# Shaping a nanobody against arginyl-tRNA synthetase

The target comes from a Bacteroidota arginyl-tRNA synthetase, the enzyme that attaches arginine to its tRNA.

Target sequence: MLLNISYNDIKQKKEIDKLVGKPFSIKERLKMGGIGSEKLIISSASVNIRNLLLLDNNINKCNIELRPKGIIVFFRSLLETYGLIIPYFKLKIYKGKAEEYSIYKDSFYIKVLADKKSIHKFFKKIIKNRLENILPSIDE

Starting nanobody: QVQLQESGGGLVQAGGSLRLSCAASGSDVSKVDVTWYRQAPGKQREWVATMFVDMDPLYASSVEGRFTLSRDNAKNTVYLQMNSLKPEDTAVYYCNLEQGGRDYWGQGTQVTVSS

The predicted pose of the binder on its target:
């Protein structure tokens, strides 16, 4: 779900919390070593996101916030903040050949440069949290 | 085509060790991610550890520091070395890989840790 989250809308916050869980507590964030990424450079994006990014020709950057049941990918367009809300069961992450991570939710995607060790460490944290929260389907 | 065979399970006392094997055919374990899951009776299947192609292995918090993944490409096999075993590690252990958009599973190997 791609949302404009520029405003403190309580109804929207509850909707986000249903999808990805409530924000981590201060204790949990300290135990996890932080829950937000540094600024990530976007190398490509699906058409919906790319159209928003094209409106702001100086900024192709995003941040990722961890939630108990998913992630939120934040980016800006014309002084507004947009969030791609991704529950773990919808989240696909791929590491490409060229120091790059791809983040998918259905037809939405964002690809980011991973030219720093800290970026790889953060993506490892996402992948581990996803694996601990998702049960694969099998025939039993 | 793709087949997985787990082995190495058994009965062991708490504090003991076991090494599980996941032997693959129809797929090259050096070129796909291989994952271990476990399921205790009456509980949901849970992730244990993943051997990635392009990253260091990752482990569930409940087993980190006690379990270690390794791979033998010549035998096309992934190993799960389980040390300092606890009764709560008792489960059927499954290996899994995804190839061509499909998940492949072994039949599982029983691990029982007595107190």
């Amino acid at each position: 779900m791609l949302l404009n989250i520029s405003y403190n809308d309580i109804k929207q916050k509850k909707e986000i919390d249903k999808l990805v869980g409530k924000p981590f507590s201060i204790k949990e964030r300290l135990k996890m070593g932080g829950i937000g990424s540094e600024k990530l450079i976007i190398s490509s994006a699906s058409v919906n996101i790319r159209n928003l990014l094209l409106l702001d020709n100086n900024i192709n950057k995003c941040n990722i916030e961890l939630r108990p049941k998913g992630i939120i990918v934040f980016f800006r367009s014309l002084l507004e903040t947009y969030g791609l809300i991704i529950p773990y069961f919808k989240l696909k992450i791929y590491k490409g050949k060229a120091e790059e991570y791809s983040i998918y939710k259905d037809s939405f995607y964002i690809k980011v440069l991973a030219d720093k060790k800290s970026i790889h460490k953060f993506f490892k944290k996402i992948i581990k949290n996803r694996l601990e929260n998702i049960l694969p389907s099998i025939d039993e | 085509q793709v087949q997985l065979q787990e082995s190495g399970g058994g009965l062991v006392q708490a504090g003991g060790s076991l090494r599980l094997s996941c032997a693959a055919s129809g797929s090259d374990v050096s070129k796909v991610d291989v994952t271990w899951y476990r399921q205790a009776p009456g509980k949901q299947r849970e992730w244990v550890a993943t051997m990635f192609v392009d990253m260091d292995p990752l482990y569930a918090s409940s087993v980190e520091g006690r379990f270690t993944l390794s791979r033998d490409n010549a035998k096309n096999t992934v190993y799960l070395q389980m040390n300092s075993l606890k009764p709560e590690d008792t489960a059927v252990y499954y290996c899994n890989l995804e190839q061509g958009g499909r998940d492949y599973w072994g039949q599982g190997t029983q691990v029982t840790v007595s107190s």

Numbering runs sequentially along each chain and follows no antibody scheme. All structures and outcomes here are computed rather than measured, with each effect drawn from a comparison of predicted interfaces.

The site centers on a target helix bearing K124, I127, K128, L131 and E132, with loops nearby. In the binder's CDR2, M55 and L58 rest against target I127, D56 forms a salt bridge with target K124, and Y59 makes a backbone hydrogen bond to target K128. Framework residues W47, S61 and E64 also meet the helix, while Y37, R45 and W105 cover the target loop at P136 and I138.

The starting nanobody is our first running best.

## D54→P

Could D54→P cost the binder some of its grip? Yes, the predicted grip loosens. In CDR2, D54 only grazes target K95, yet with proline the binder can no longer be placed reliably. Proline restricts the backbone, so the cost may lie in the loop's shape.

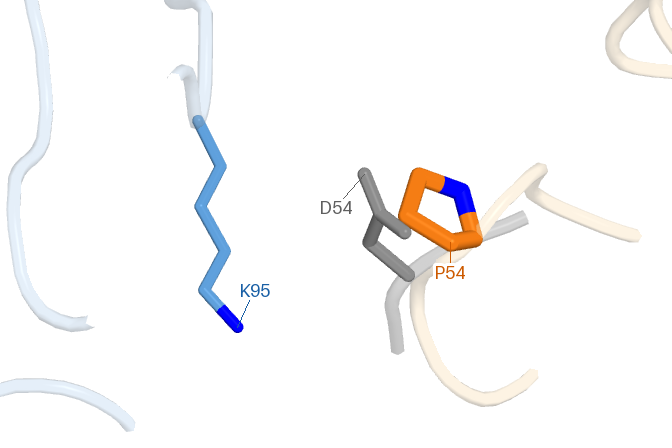
D54→P beside target K95, with the old side chain gray, the new one orange and the target residue blue. In every panel, a dashed line is a polar contact in that particular model; the description keeps to bonds found in a majority of the models.

## D56→R and L58→F

Do D56→R and L58→F together help or harm binding? They are predicted to harm it. Arginine puts a positive charge where aspartate pairs with target K124, and phenylalanine adds bulk where leucine meets target I127. Repulsion and crowding are both plausible, but no dependable pose emerges, and this design cannot separate the two changes.

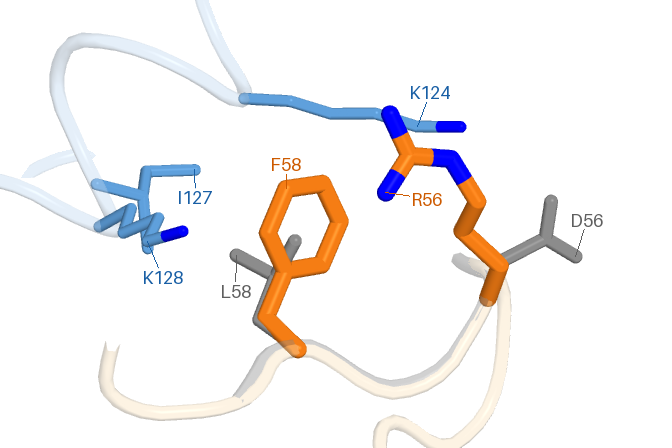
D56→R and L58→F, laid onto the earlier design's pose, with target K124, I127 and K128.

## F52→V

Will the target be bound less tightly after F52→V? Yes, less tightly, by prediction. The CDR2 ring only brushes target I127 and L131, but the smaller valine leaves the binder's placement uncertain. Perhaps the ring also supports the binder residues around it.

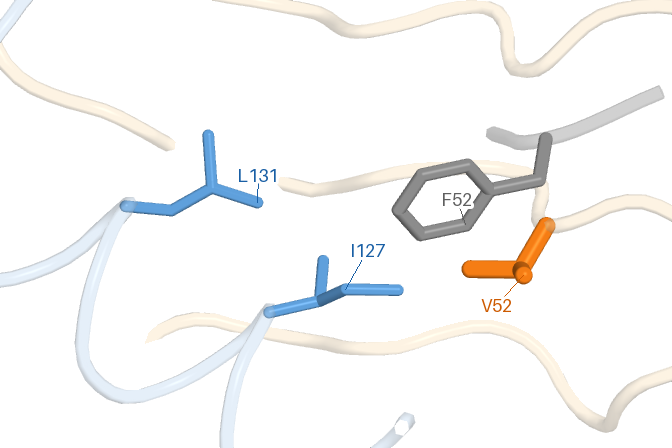
F52→V with target I127 and L131.

## D54→Q and M55→Q

Is the design with D54→Q and M55→Q an improvement over the running best? No, its predicted binding is on par. Binder position 54 loses its faint contact with target K95, and Q55 merely skims target I127, where methionine packs. The pair of polar side chains seems tolerated, but neither is kept.

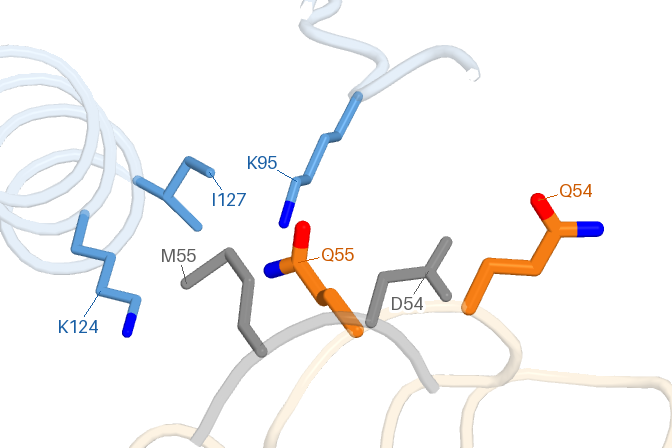
D54→Q and M55→Q with target K95, K124 and I127.

## F52→L and D56→P

Are F52→L and D56→P together enhancing, neutral or detrimental? Detrimental to computed affinity. The binder gives up both its ring near target I127 and L131 and the acid that pairs with target K124. Either loss could matter, as could proline's rigidity, and there is no trustworthy pose to consult.

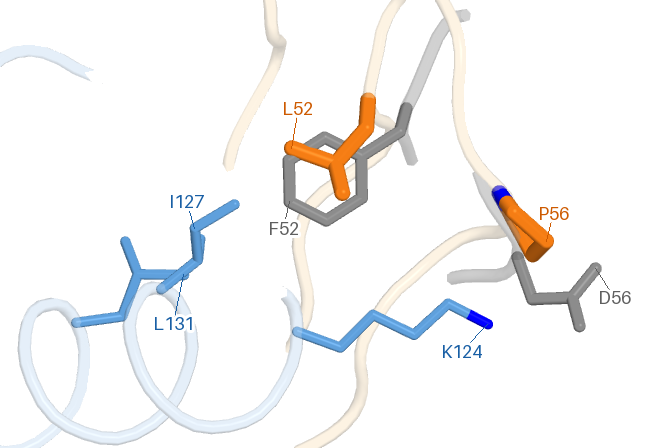
F52→L and D56→P with target K124, I127 and L131.

## D56→E and D103→S

Imagine a binder differing from the running best only by D56→E and D103→S. How would its affinity compare? It is predicted to be higher. E56 keeps the salt bridge to target K124, and its extra methylene may make the lysine easier to reach. In CDR3, D103 has no stable partner, whereas S103 lightly touches target D139, so removing an acid may ease repulsion there. Neither change can take the credit alone, and both enter the running best.

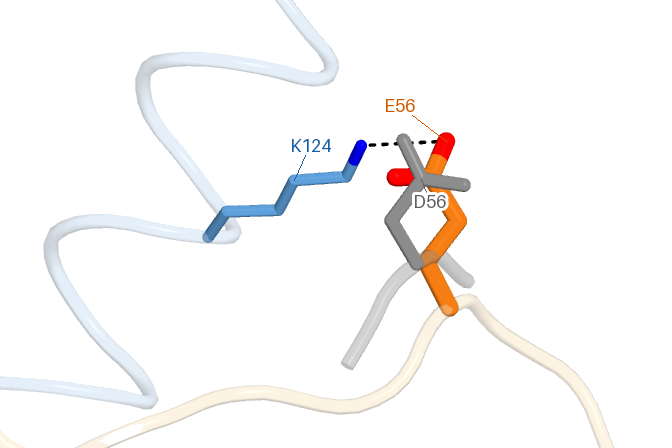
D56→E with target K124.

## L58→W and R102→N

Could L58→W and R102→N weaken the binder's hold? Yes, the modelled hold weakens greatly. In the running best, L58 nestles among target K124, I127 and K128, while R102 in CDR3 makes no lasting contact. The new design cannot be positioned with confidence. An oversized tryptophan against the helix is the natural suspect, although R102→N may contribute.

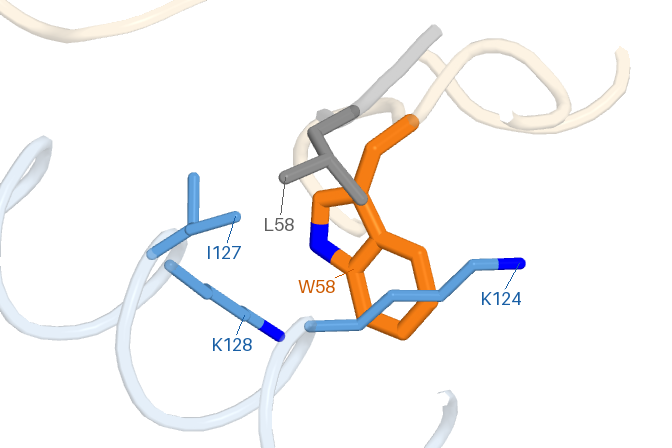
L58→W with target K124, I127 and K128.

## E98→K

Does E98→K help or harm? It helps predicted binding. Neither side chain at this CDR3 position holds a steady contact with the target, and binder F52 loses some packing against target I127, so the contacts do not explain the gain. A positive charge may simply suit the target's acidic D139 and E140 better. K98 joins the running best.

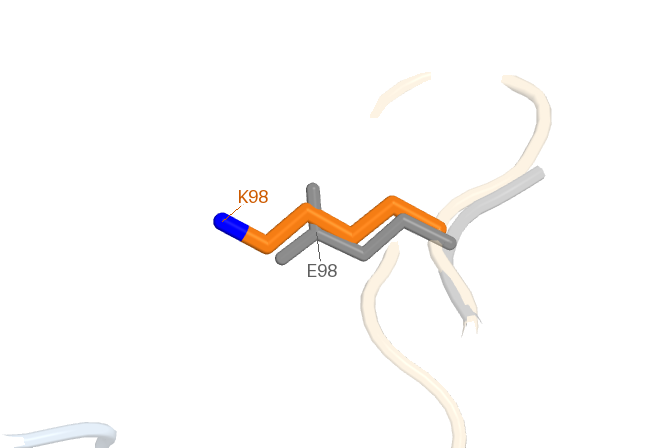
E98→K, with no target residue close enough to be drawn.

## S103→K

Will the target be held less tightly after S103→K? No, about equally tightly in the prediction. Serine now just reaches target E140, and the longer lysine packs against it. Despite their opposite charges, the closer contact brings no evident benefit, and S103 stays.

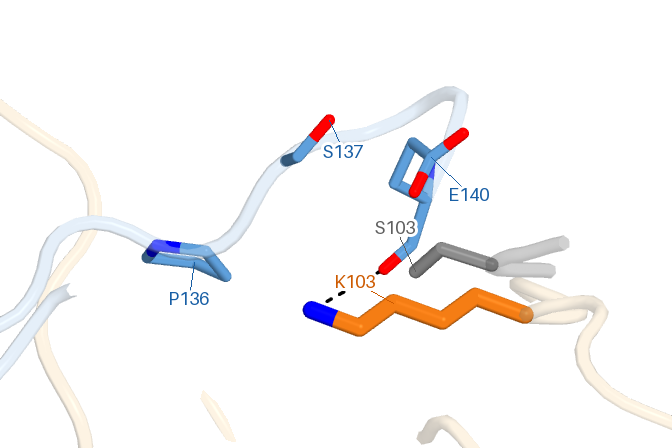
S103→K with target P136, S137 and E140.

## F52→V, revisited

Is F52→V an improvement now that the binder carries E56, K98 and S103? No, it is a large step backward in predicted binding. Once again, replacing the ring that skims target I127 and L131 leaves no convincing arrangement of the complex. The gains elsewhere do not make phenylalanine dispensable.

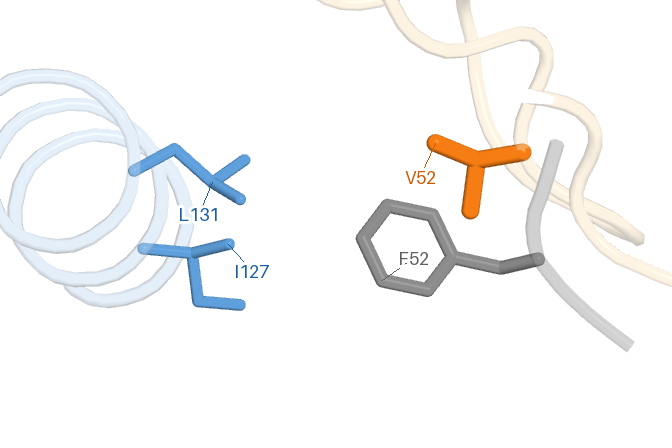
F52→V beside target I127 and L131.

## Y59→E and S103→D

How would you classify Y59→E with S103→D: enhancing, neutral or detrimental? Neutral for predicted affinity. Binder Y59, by now only grazing target K128, gives way to a glutamate with a backbone hydrogen bond to it. Position 103 trades a light touch on target E140 for one on S137, and binder E56 loses its packing against target K124. These shifts may be small or may cancel, and neither change is carried forward.

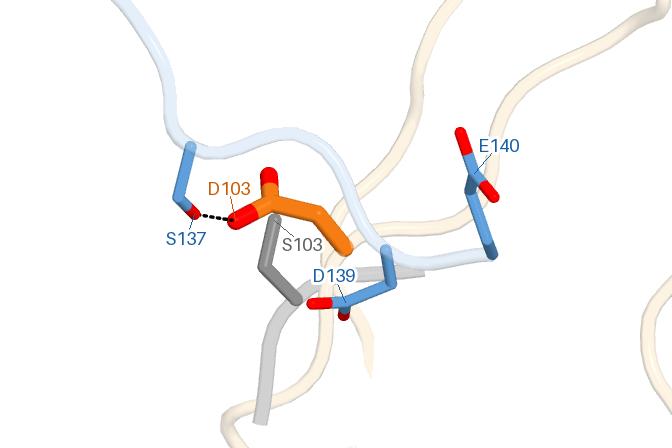
S103→D with target S137, D139 and E140.

## L58→F

Suppose the only change is L58→F. How does affinity compare with the running best? It is computed to be far lower. Leucine lies against target K124 and I127. Phenylalanine reaches K128 and L131 as well, while binder E56 stops packing against K124.

The preceding design loses that same packing at no net cost, so it is unlikely to be the whole explanation. A rigid ring may fit this part of the helix poorly, which would agree with the tryptophan design. Touching more of the target need not mean fitting it better.

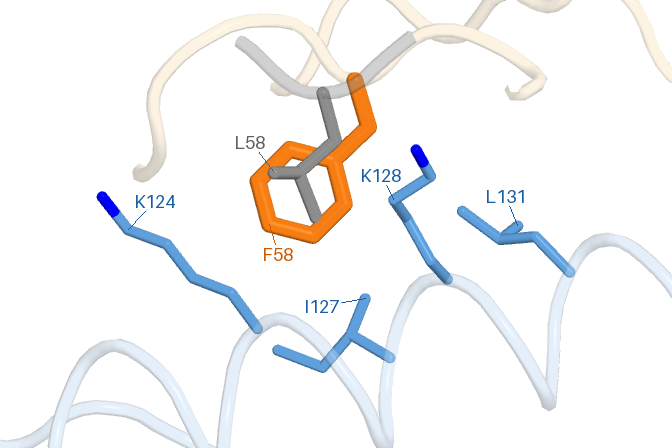
L58→F with target K124, I127, K128 and L131.

## M55→E

Could M55→E cost the binder some grip? Yes, the grip is expected to loosen. Methionine packs against the hydrophobic target I127, whereas glutamate forms a salt bridge with target K95. Meanwhile binder E56 loses both its packing and its salt bridge with target K124. Since glutamine is tolerated at 55 in a paired design, the likelier trouble is that the charge pulls CDR2 away from an existing interaction.

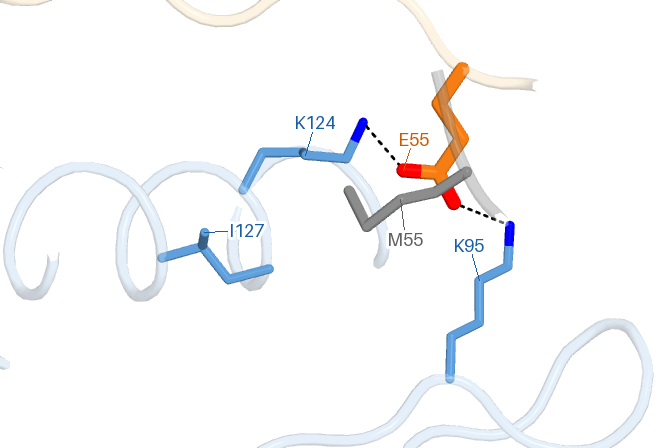
M55→E with target K95, K124 and I127.

## F52→M

Plainly put, does F52→M help or harm? It harms modelled binding. Methionine fails to keep the ring's light contacts with target I127 and L131. Binder E56 also loses its packing on target K124, and binder S61 its hydrogen bond to target K128. These wider losses suggest that F52 helps seat the binding surface in a way a flexible hydrophobic chain cannot.

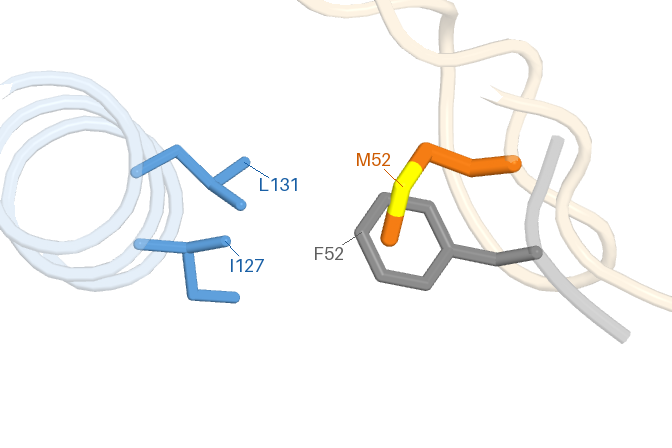
F52→M with target I127 and L131.

## D54→Y

Will the target be bound less tightly after D54→Y? No, it is predicted to be bound more tightly. Aspartate hardly reaches target K95, while tyrosine lies along K95, G96 and K97. A broad ring can rest on glycine's exposed backbone and the hydrocarbon stems of lysines, which may be what proline and glutamine fail to offer. Y54 enters the running best.

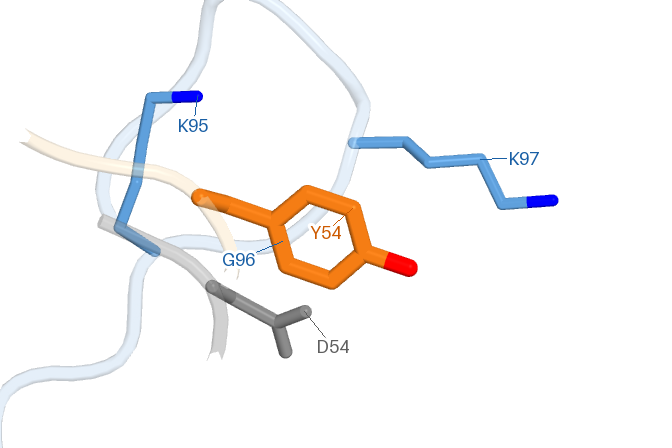
D54→Y with target K95, G96 and K97.

## G100→N

Is G100→N an improvement over the running best? No, computed binding is about the same. Neither glycine nor asparagine at this CDR3 position engages the target consistently, so the added amide seems to have little to do. G100 stays.

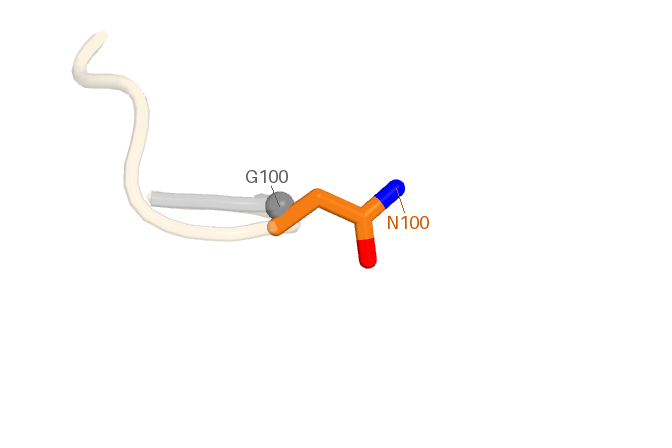
G100→N, with no target residue near enough to be shown.

## The resulting design

The best design overall carries D54→Y, D56→E, E98→K and D103→S.

Final sequence: QVQLQESGGGLVQAGGSLRLSCAASGSDVSKVDVTWYRQAPGKQREWVATMFVYMEPLYASSVEGRFTLSRDNAKNTVYLQMNSLKPEDTAVYYCNLKQGGRSYWGQGTQVTVSS

Its predicted binding is far better than that of the starting nanobody, although confidence in the modelled interface is only moderate. In this complex, binder K98 forms a salt bridge with target E140. That fits the proposed charge effect, but the bridge is not seen when the lysine is first introduced.

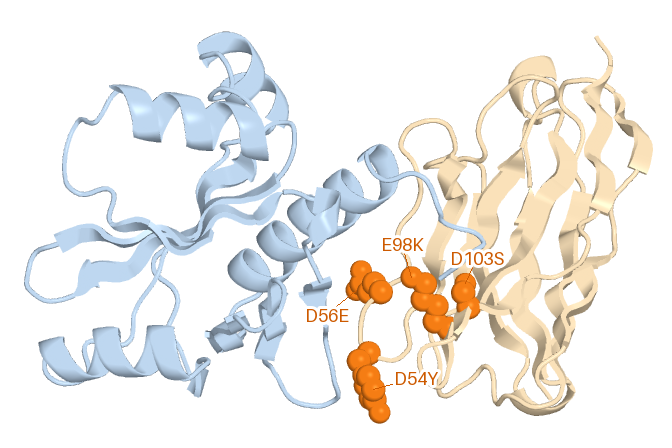
The whole final complex, with the target pale blue, the binder pale orange and the side chains that differ from the start as orange spheres.

## What does this target want from a binder?

The predictions favor an interface shared between framework and loops. Binder W47 lies against target K128, L131 and E132, with S61 and E64 adding polar links to that helix. Binder Y37, R45 and W105 gather around target P136, and Q44 meets target L135. These framework positions are never varied, so their preferences remain untested.

In CDR2, the predictions favor tyrosine at 54 for the target's K95 to K97 loop, an uncharged side chain at 55 beside target I127, and an acid at 56 facing target K124, though position 56 is only ever changed alongside another. They also favor keeping phenylalanine at 52 and the compact leucine at 58. In CDR3, lysine is preferred to glutamate at 98, near the target's acidic end, while 100 and 103 appear tolerant.

They disfavor losing the ring at 52, proline at 54, an acid at 55 and aromatic bulk at 58. Arginine and proline at 56 are suspect too. On this surface, an added contact seems to pay only when the binder's fit against the helix survives it.